# Shaping a minibinder against the small subunit of exodeoxyribonuclease 7

The target was the small subunit of exodeoxyribonuclease 7 from Synergistota, or possibly one domain of that protein.

Target sequence: MKFSEKMAEIETIVGRLEKEALPLEEALALFEKGVARIRECQAYLREAKQKVALLSSEGKEVLFPDGAVKEGDGE

Starting minibinder: FDEEMEEILRQFEGVTDPRGRRLGARIEQIYGGAKLELYLIFMAKAIVRIAIASGSPRRRRELRRLLRELSAEARRVKREALAEARATAALRHQ

Structure prediction before any mutation:
């Protein structure tokens, strides 16, 4: 699953938890799903941050080879 | 929060110089990281609110205290992310 798709899913989960009157068990299951997706995205950003820090000292290419998930132009 | 961060990022739209692009990318990473932290807090607050609706008076008091703590943490995340983003953006003018 691409980073942008994970972010959209997290936003959907947050919206459901905030707007719908879910039973506690169902809300907790949805919360756990959101936490898992957030952890995946946080790991992705940590890896991207490390690559940017390495490349910025050399002035090299963008962060993401195919660019499908991230919009930034890394250096 | 989102409006403020997006306003800062708009300063970097169409930037072609390498230094400007690096600074913009740094700000995008700050924003993404902060959003993920805020999503976690928002989801936790939603769970706490649901639990409050079904809790005893003592449990409700404890859960409301947790809700206040989570709200304070969200304010800290936003404040720190904005300060870092603004400091990063200011580097462009040096």
């Amino acid at each position: 699953m691409k980073f942008s798709e994970k972010m959209a899913e997290i936003e959907t989960i947050v919206g459901r938890l905030e707007k719908e009157a879910l039973p506690l068990e169902e809300a907790l299951a949805l919360f756990e799903k959101g936490v898992a997706r957030i952890r995946e995205c946080q790991a992705y950003l940590r890896e991207a941050k490390q690559k940017v820090a390495l490349l910025s000292s050399e002035g090299k290419e963008v962060l993401f080879p195919d660019g499908a998930v991230k919009e930034g132009d890394g250096e | 929060f989102d409006e403020e961060m997006e306003e800062i990022l708009r300063q970097f739209e169409g930037v072609t110089d390498p230094r400007g692009r690096r600074l913009g990318a740094r700000i995008e990473q700050i924003y993404g990281g902060a959003k993920l932290e805020l999503y976690l807090i928002f989801m936790a607050k939603a769970i706490v609110r649901i639990a409050i609706a079904s809790g005893s008076p003592r449990r409700r008091r404890e859960l409301r205290r947790l809700l206040r703590e989570l709200s304070a943490e969200a304010r800290r995340v936003k404040r720190e992310a904005l300060a870092e983003a603004r400091a990063t953006a200011a580097l462009r003018h040096q």

The site was a mostly hydrophobic surface built from the target's helices. One side carried F3, M7, I10, V14 and L17, along with the acidic E11 and E18. Beyond a loop containing L22, the other side ran from L24, A27 and L28 through F31, G34, V35 and I38 to C41, Q42, L45 and K49. The starting binder met this surface with its second helix.

All effects on binding were estimated by predicting each complex and assessing its interface, so neither structures nor outcomes were measured. Each design was made from, and compared with, the best one so far, called the template.

## 1. G32→Q

The replacement G32→Q, in the binder's second helix, was predicted to strengthen binding greatly. Glycine had only grazed target L45, whereas glutamine lay against target F3, L45 and F64 in a shifted pose. The side chain probably filled empty space, and removing a flexible glycine may also have steadied the helix. This design became the template.

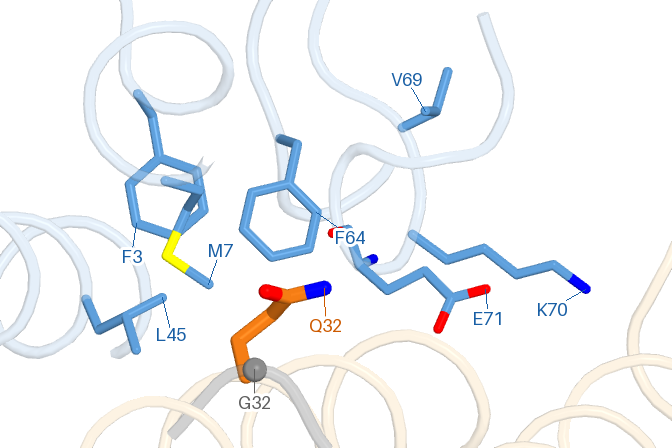
G32→Q near target F3, M7, L45 and F64, with the old residue in gray, the new one in orange and target residues in blue. Dashes in these pictures mark polar contacts in a single prediction; only those that persist from model to model count as bonds in the text.

## 2. L9→Y and A46→K

With L9→Y in the first helix and A46→K in the second, computed binding went down. Binder A46 had rested on target L17; in a different pose, lysine met target V14 and formed a salt bridge with E18. Binder position 9 lost a faint contact with target K70. A long, charged residue may have suited alanine's hydrophobic spot poorly, but neither replacement was tested alone, and neither was kept.

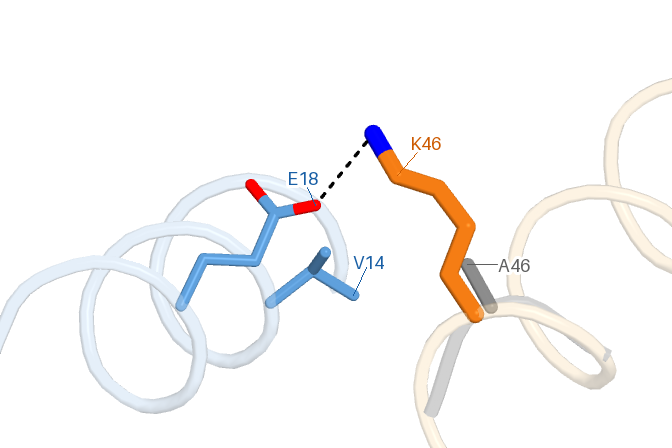
A46→K beside target V14 and E18, with the old binder laid onto the new pose.

## 3. Y31→T

Predicted affinity was essentially unchanged by Y31→T in the second helix. Neither residue held a steady contact with the target, which probably explains the tolerance, although the pose shifted and binder Y39 lost touch with target M7. The template kept its tyrosine.

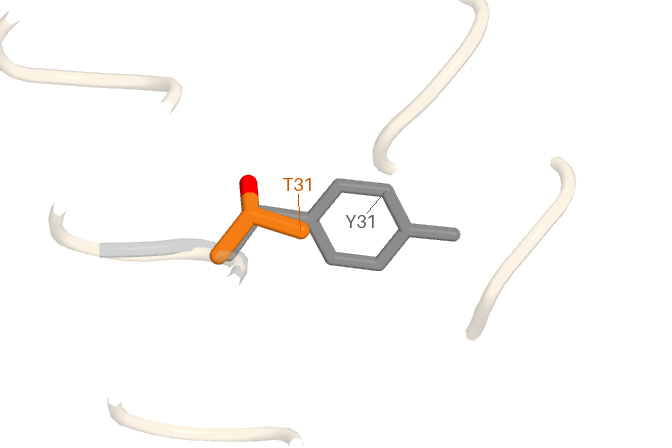
Y31→T, with the old binder laid onto the new pose and no target residue near enough to draw.

## 4. Q32→G and K35→A

Combining Q32→G and K35→A in the second helix was predicted to weaken binding severely. In the template, Q32 had touched target F3, L45 and F64, and K35 had leaned on target M7. The variant could not be placed on the target with confidence. Shortening both residues plausibly stripped support from this end of the interface, and both were left as they had been.

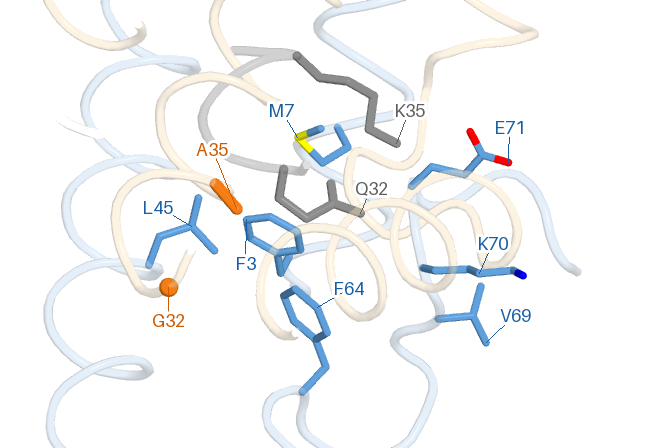
Q32→G and K35→A near target F3, M7, L45 and F64, with the variant laid onto the earlier pose.

## 5. A51→L

Predicted affinity increased with A51→L, farther along the second helix. Alanine had made no lasting contact, but leucine reached target L24 as the pose shifted. The larger nonpolar side chain probably extended the hydrophobic interface. L51 joined Q32 in the template.

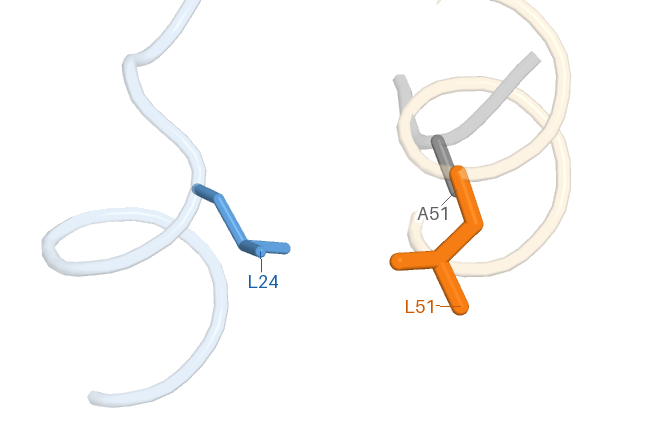
A51→L beside target L24.

## 6. V15→L and I47→N

Together, V15→L in a loop and I47→N in the second helix were predicted to be very harmful. Binder V15 had no steady partner, while I47 had nestled against target A27, L28 and F31. No reliable pose emerged for the variant, which was dropped. A polar amide facing that hydrophobic patch was the likelier cause, although the pairing left this unproven.

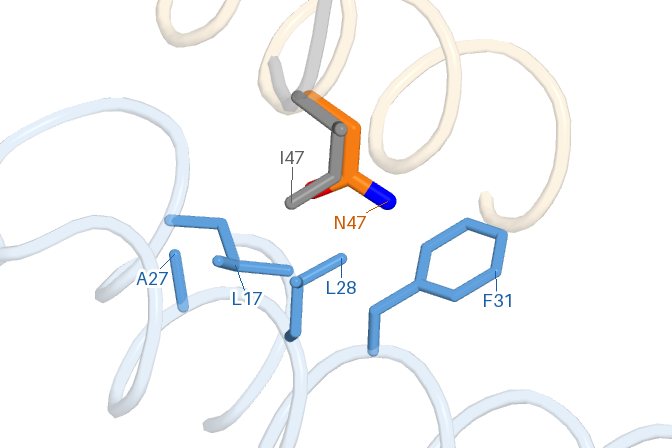
I47→N near target L17, A27, L28 and F31, with the variant laid onto the earlier pose.

## 7. R21→W

R21→W, early in the second helix, left computed binding about level. Arginine's salt bridge with target E61 disappeared, and tryptophan found no steady partner. The pose shifted, bringing binder L36 against target L45. Either the salt bridge mattered little or the new contact offset its loss. The template stayed the same.

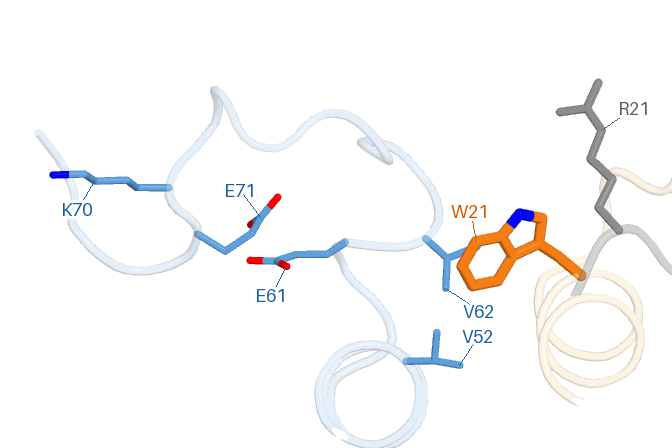
R21→W near target V52, E61, V62, K70 and E71.

## 8. P18→K

The replacement P18→K, near the start of the second helix, was predicted to be harmless but brought no gain. Proline had merely brushed target G59, and lysine made no consistent contact in the shifted pose. This position seemed to contribute little to the interface, and proline stayed.

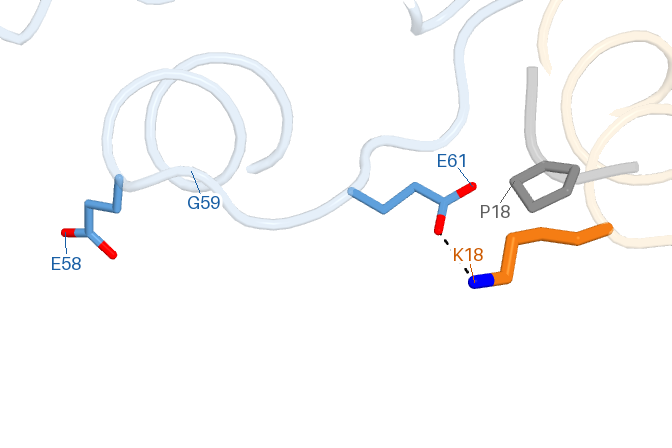
P18→K near target E58, G59 and E61.

## 9. M43→I

Computed binding went down sharply with M43→I in the second helix. Methionine had spanned target V14, L17, F31, G34 and V35. Isoleucine kept these partners except V35, while a shift in pose brought binder Y39 to target I38 and binder F42 to target E18. Those additions did not compensate, and M43 was retained. Its long, unbranched chain probably fitted the space beside target G34 better than a shorter, β-branched one.

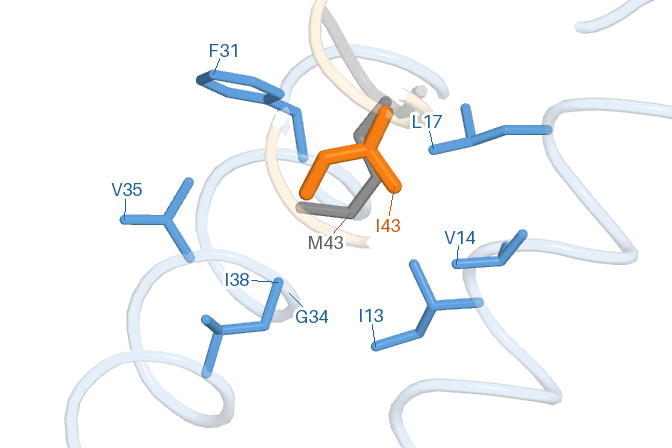
M43→I among target V14, L17, F31, G34 and V35.

## 10. L36→F

L36→F, also in the second helix, was predicted to weaken binding greatly. Leucine had sat among target M7, I38, C41 and Q42. Phenylalanine touched these and also target F3 and L45, so the contacts alone did not explain the loss. The pose shifted, perhaps because the ring was too bulky to let the helix settle. Leucine remained in the template.

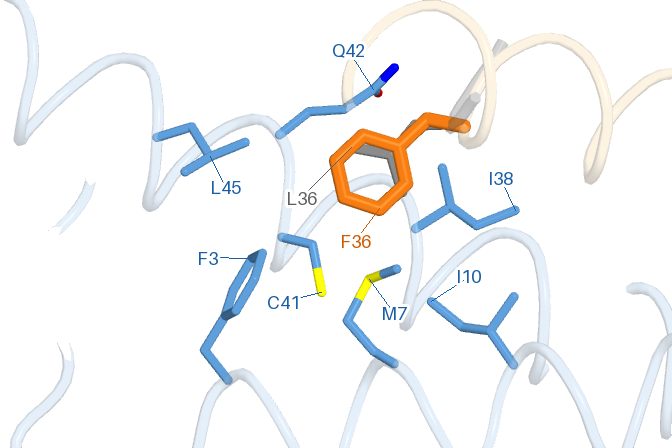
L36→F among target F3, M7, I38, C41, Q42 and L45.

## 11. P18→L and G20→Y

Pairing P18→L with G20→Y, both early in the second helix, made little difference to predicted affinity. Proline's glancing contact with target G59 vanished as the pose shifted, and binder position 20 had no steady partner before or after. The added hydrophobic bulk apparently found nothing to cover, and it was not carried forward.

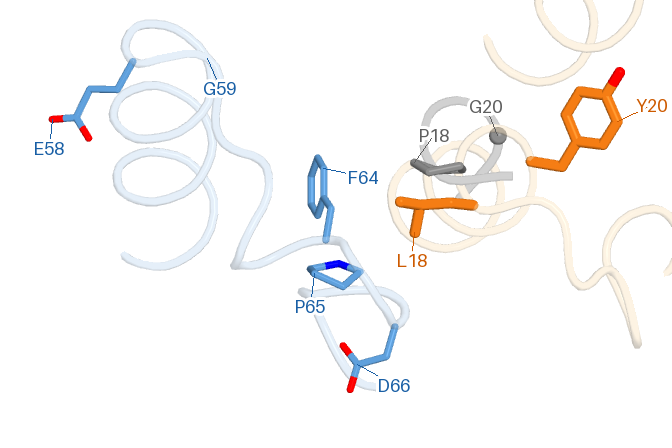
P18→L and G20→Y near target E58, G59, F64, P65 and D66.

## 12. G33→E and A44→K

The second-helix replacements G33→E and A44→K were together predicted to be helpful. Glycine had scarcely reached target L45, and alanine had only skimmed target F31; the longer side chains settled against those same partners. Binder Q29 also gained a hydrogen bond to the backbone of target L45.

Glutamate and lysine have nonpolar stems beneath their charged tips, which may have covered the edges of the hydrophobic site. Their separate contributions were unknown, and both entered the template.

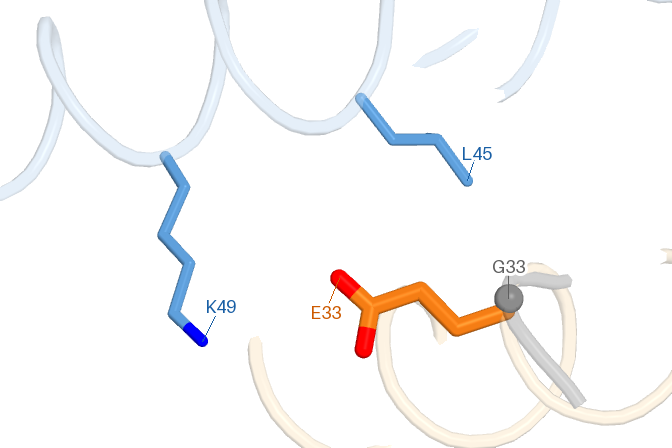
G33→E beside target L45 and K49.

## 13. M43→R

Predicted affinity decreased steeply with M43→R. Methionine's contacts with target V14, L17, F31, G34 and V35 gave way to a different pose, in which arginine touched target I10 and formed a salt bridge with E11. Arginine had the length, but its charge was probably too costly to bury where methionine had been. The replacement was discarded.

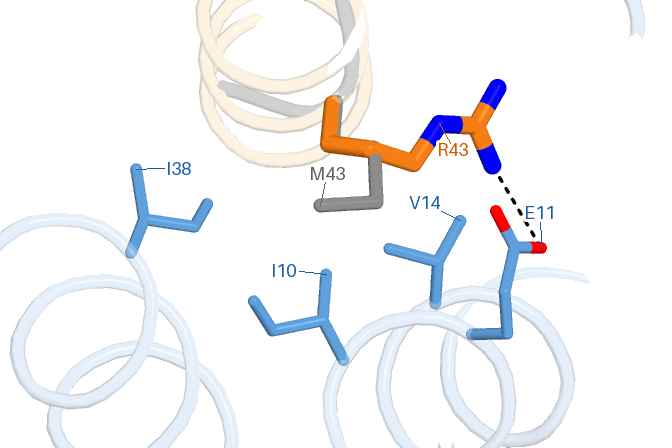
M43→R near target I10, E11, V14 and I38, with the old binder laid onto the new pose.

## 14. Q32→F and L36→K

When Q32→F was combined with L36→K, computed binding went far down. Binder Q32 had been touching target F3 and L45, and binder L36 had lain among target M7, I38, C41 and Q42. The variant gave no trustworthy pose and was set aside. A charge in leucine's largely nonpolar pocket was a plausible cause, though the new ring could also have contributed.

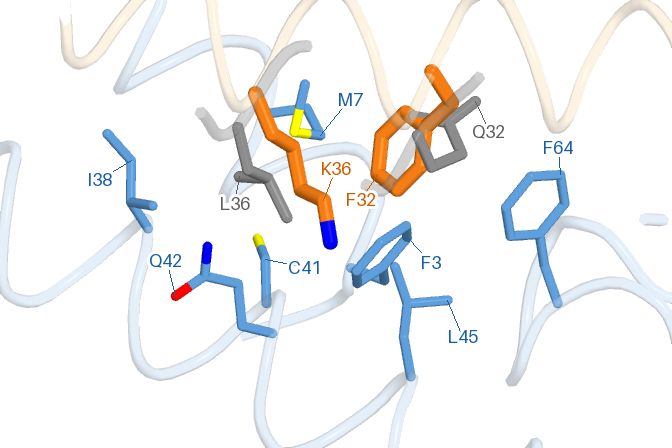
L36→K and Q32→F near target F3, M7, I38, C41, Q42 and L45.

## 15. A25→F

A25→F in the second helix was predicted to be neutral. Alanine had touched target F64, whereas phenylalanine lay against target V52 and L63. This looked like an even exchange of hydrophobic contacts, and the template kept alanine.

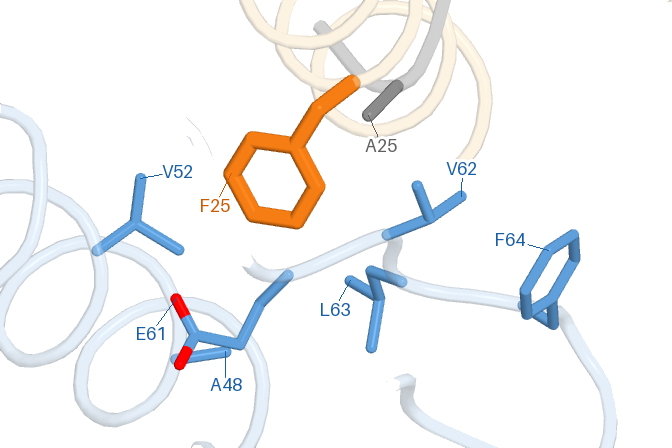
A25→F near target V52, L63 and F64.

## 16. I50→K

Computed binding held steady with I50→K in the second helix. Isoleucine had rested on target L24. Lysine kept that partner, reached target L22 and A27, and hydrogen-bonded to the L22 backbone, while binder A25 lost target F64. Lysine's stem probably stood in for isoleucine while its tip found a polar partner. The template was unchanged.

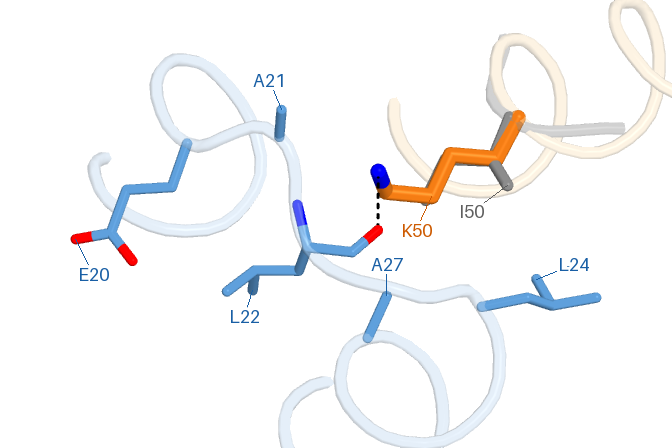
I50→K near target L22, L24 and A27, with the old binder laid onto the new pose.

## 17. Q29→L and Y39→N

With Q29→L and Y39→N in the second helix, predicted affinity stayed about the same. Leucine gave up glutamine's hydrogen bond to the target L45 backbone, but kept target K49 and added A48, V52 and P65. Asparagine still touched target I10 and V14, but lost tyrosine's contact and hydrogen bond with E11. Elsewhere, binder R22 reached target S56 and binder L40 reached target I38. Gains may have balanced losses, and neither replacement was adopted.

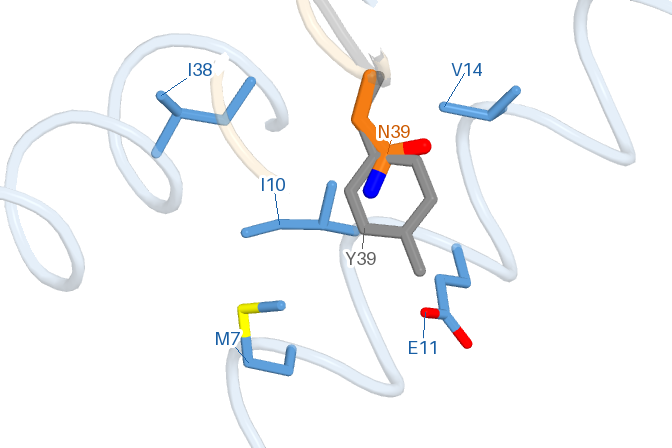
Y39→N near target M7, I10, E11, V14 and I38.

## 18. L36→Y

The replacement L36→Y was predicted to be strongly harmful. Tyrosine kept leucine's contacts with target M7, C41 and Q42, but traded I38 for L45. Binder Q29 lost its hydrogen bond to target L45, and binder Q32 lost target F3. As with phenylalanine, an aromatic ring seemed too large for this pocket, and leucine stayed.

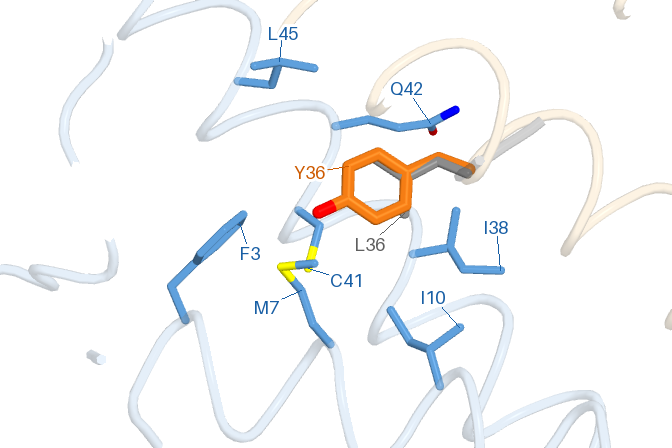
L36→Y among target F3, M7, I38, C41, Q42 and L45.

## The resulting binder

Design 12 was the best overall. It carried G32→Q, G33→E, A44→K and A51→L, had a confidently modelled interface, and was predicted to bind far more strongly than the start.

Final sequence: FDEEMEEILRQFEGVTDPRGRRLGARIEQIYQEAKLELYLIFMKKAIVRILIASGSPRRRRELRRLLRELSAEARRVKREALAEARATAALRHQ

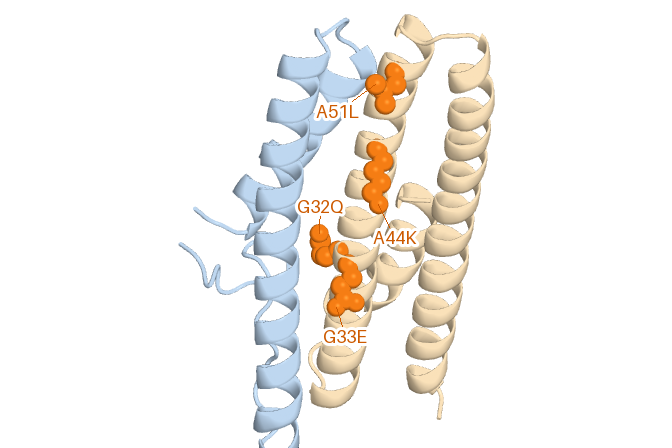
The whole final complex, with the target in pale blue, the binder in pale orange and side chains that differ from the start as orange spheres.

## What this target wants from a binder

The predictions favored a helix laying closely fitted nonpolar side chains along the site. Binder position 36 did best with leucine against target M7, I38, C41 and Q42, and position 43 with methionine reaching from target V14 to V35. Binder I47, facing target A27, L28 and F31, probably also needed to stay hydrophobic, though it was changed only in a pair.

Around this core, the predictions favored longer side chains where small ones had fallen short: binder Q32 at target F3 and L45, binder L51 at target L24 and, jointly, binder E33 and K44 at target L45 and F31. Binder positions 18, 20, 21, 25, 31 and 50 tolerated the replacements tried, as did 29 and 39 when changed together.

The predictions argued against aromatic rings at binder position 36 and against isoleucine or arginine at 43. Less certainly, they disfavored lysine at 36 or 46, asparagine at 47, and trimming 32 and 35 together. Preserving the fit of the core appeared to matter more to computed binding than adding contacts or salt bridges.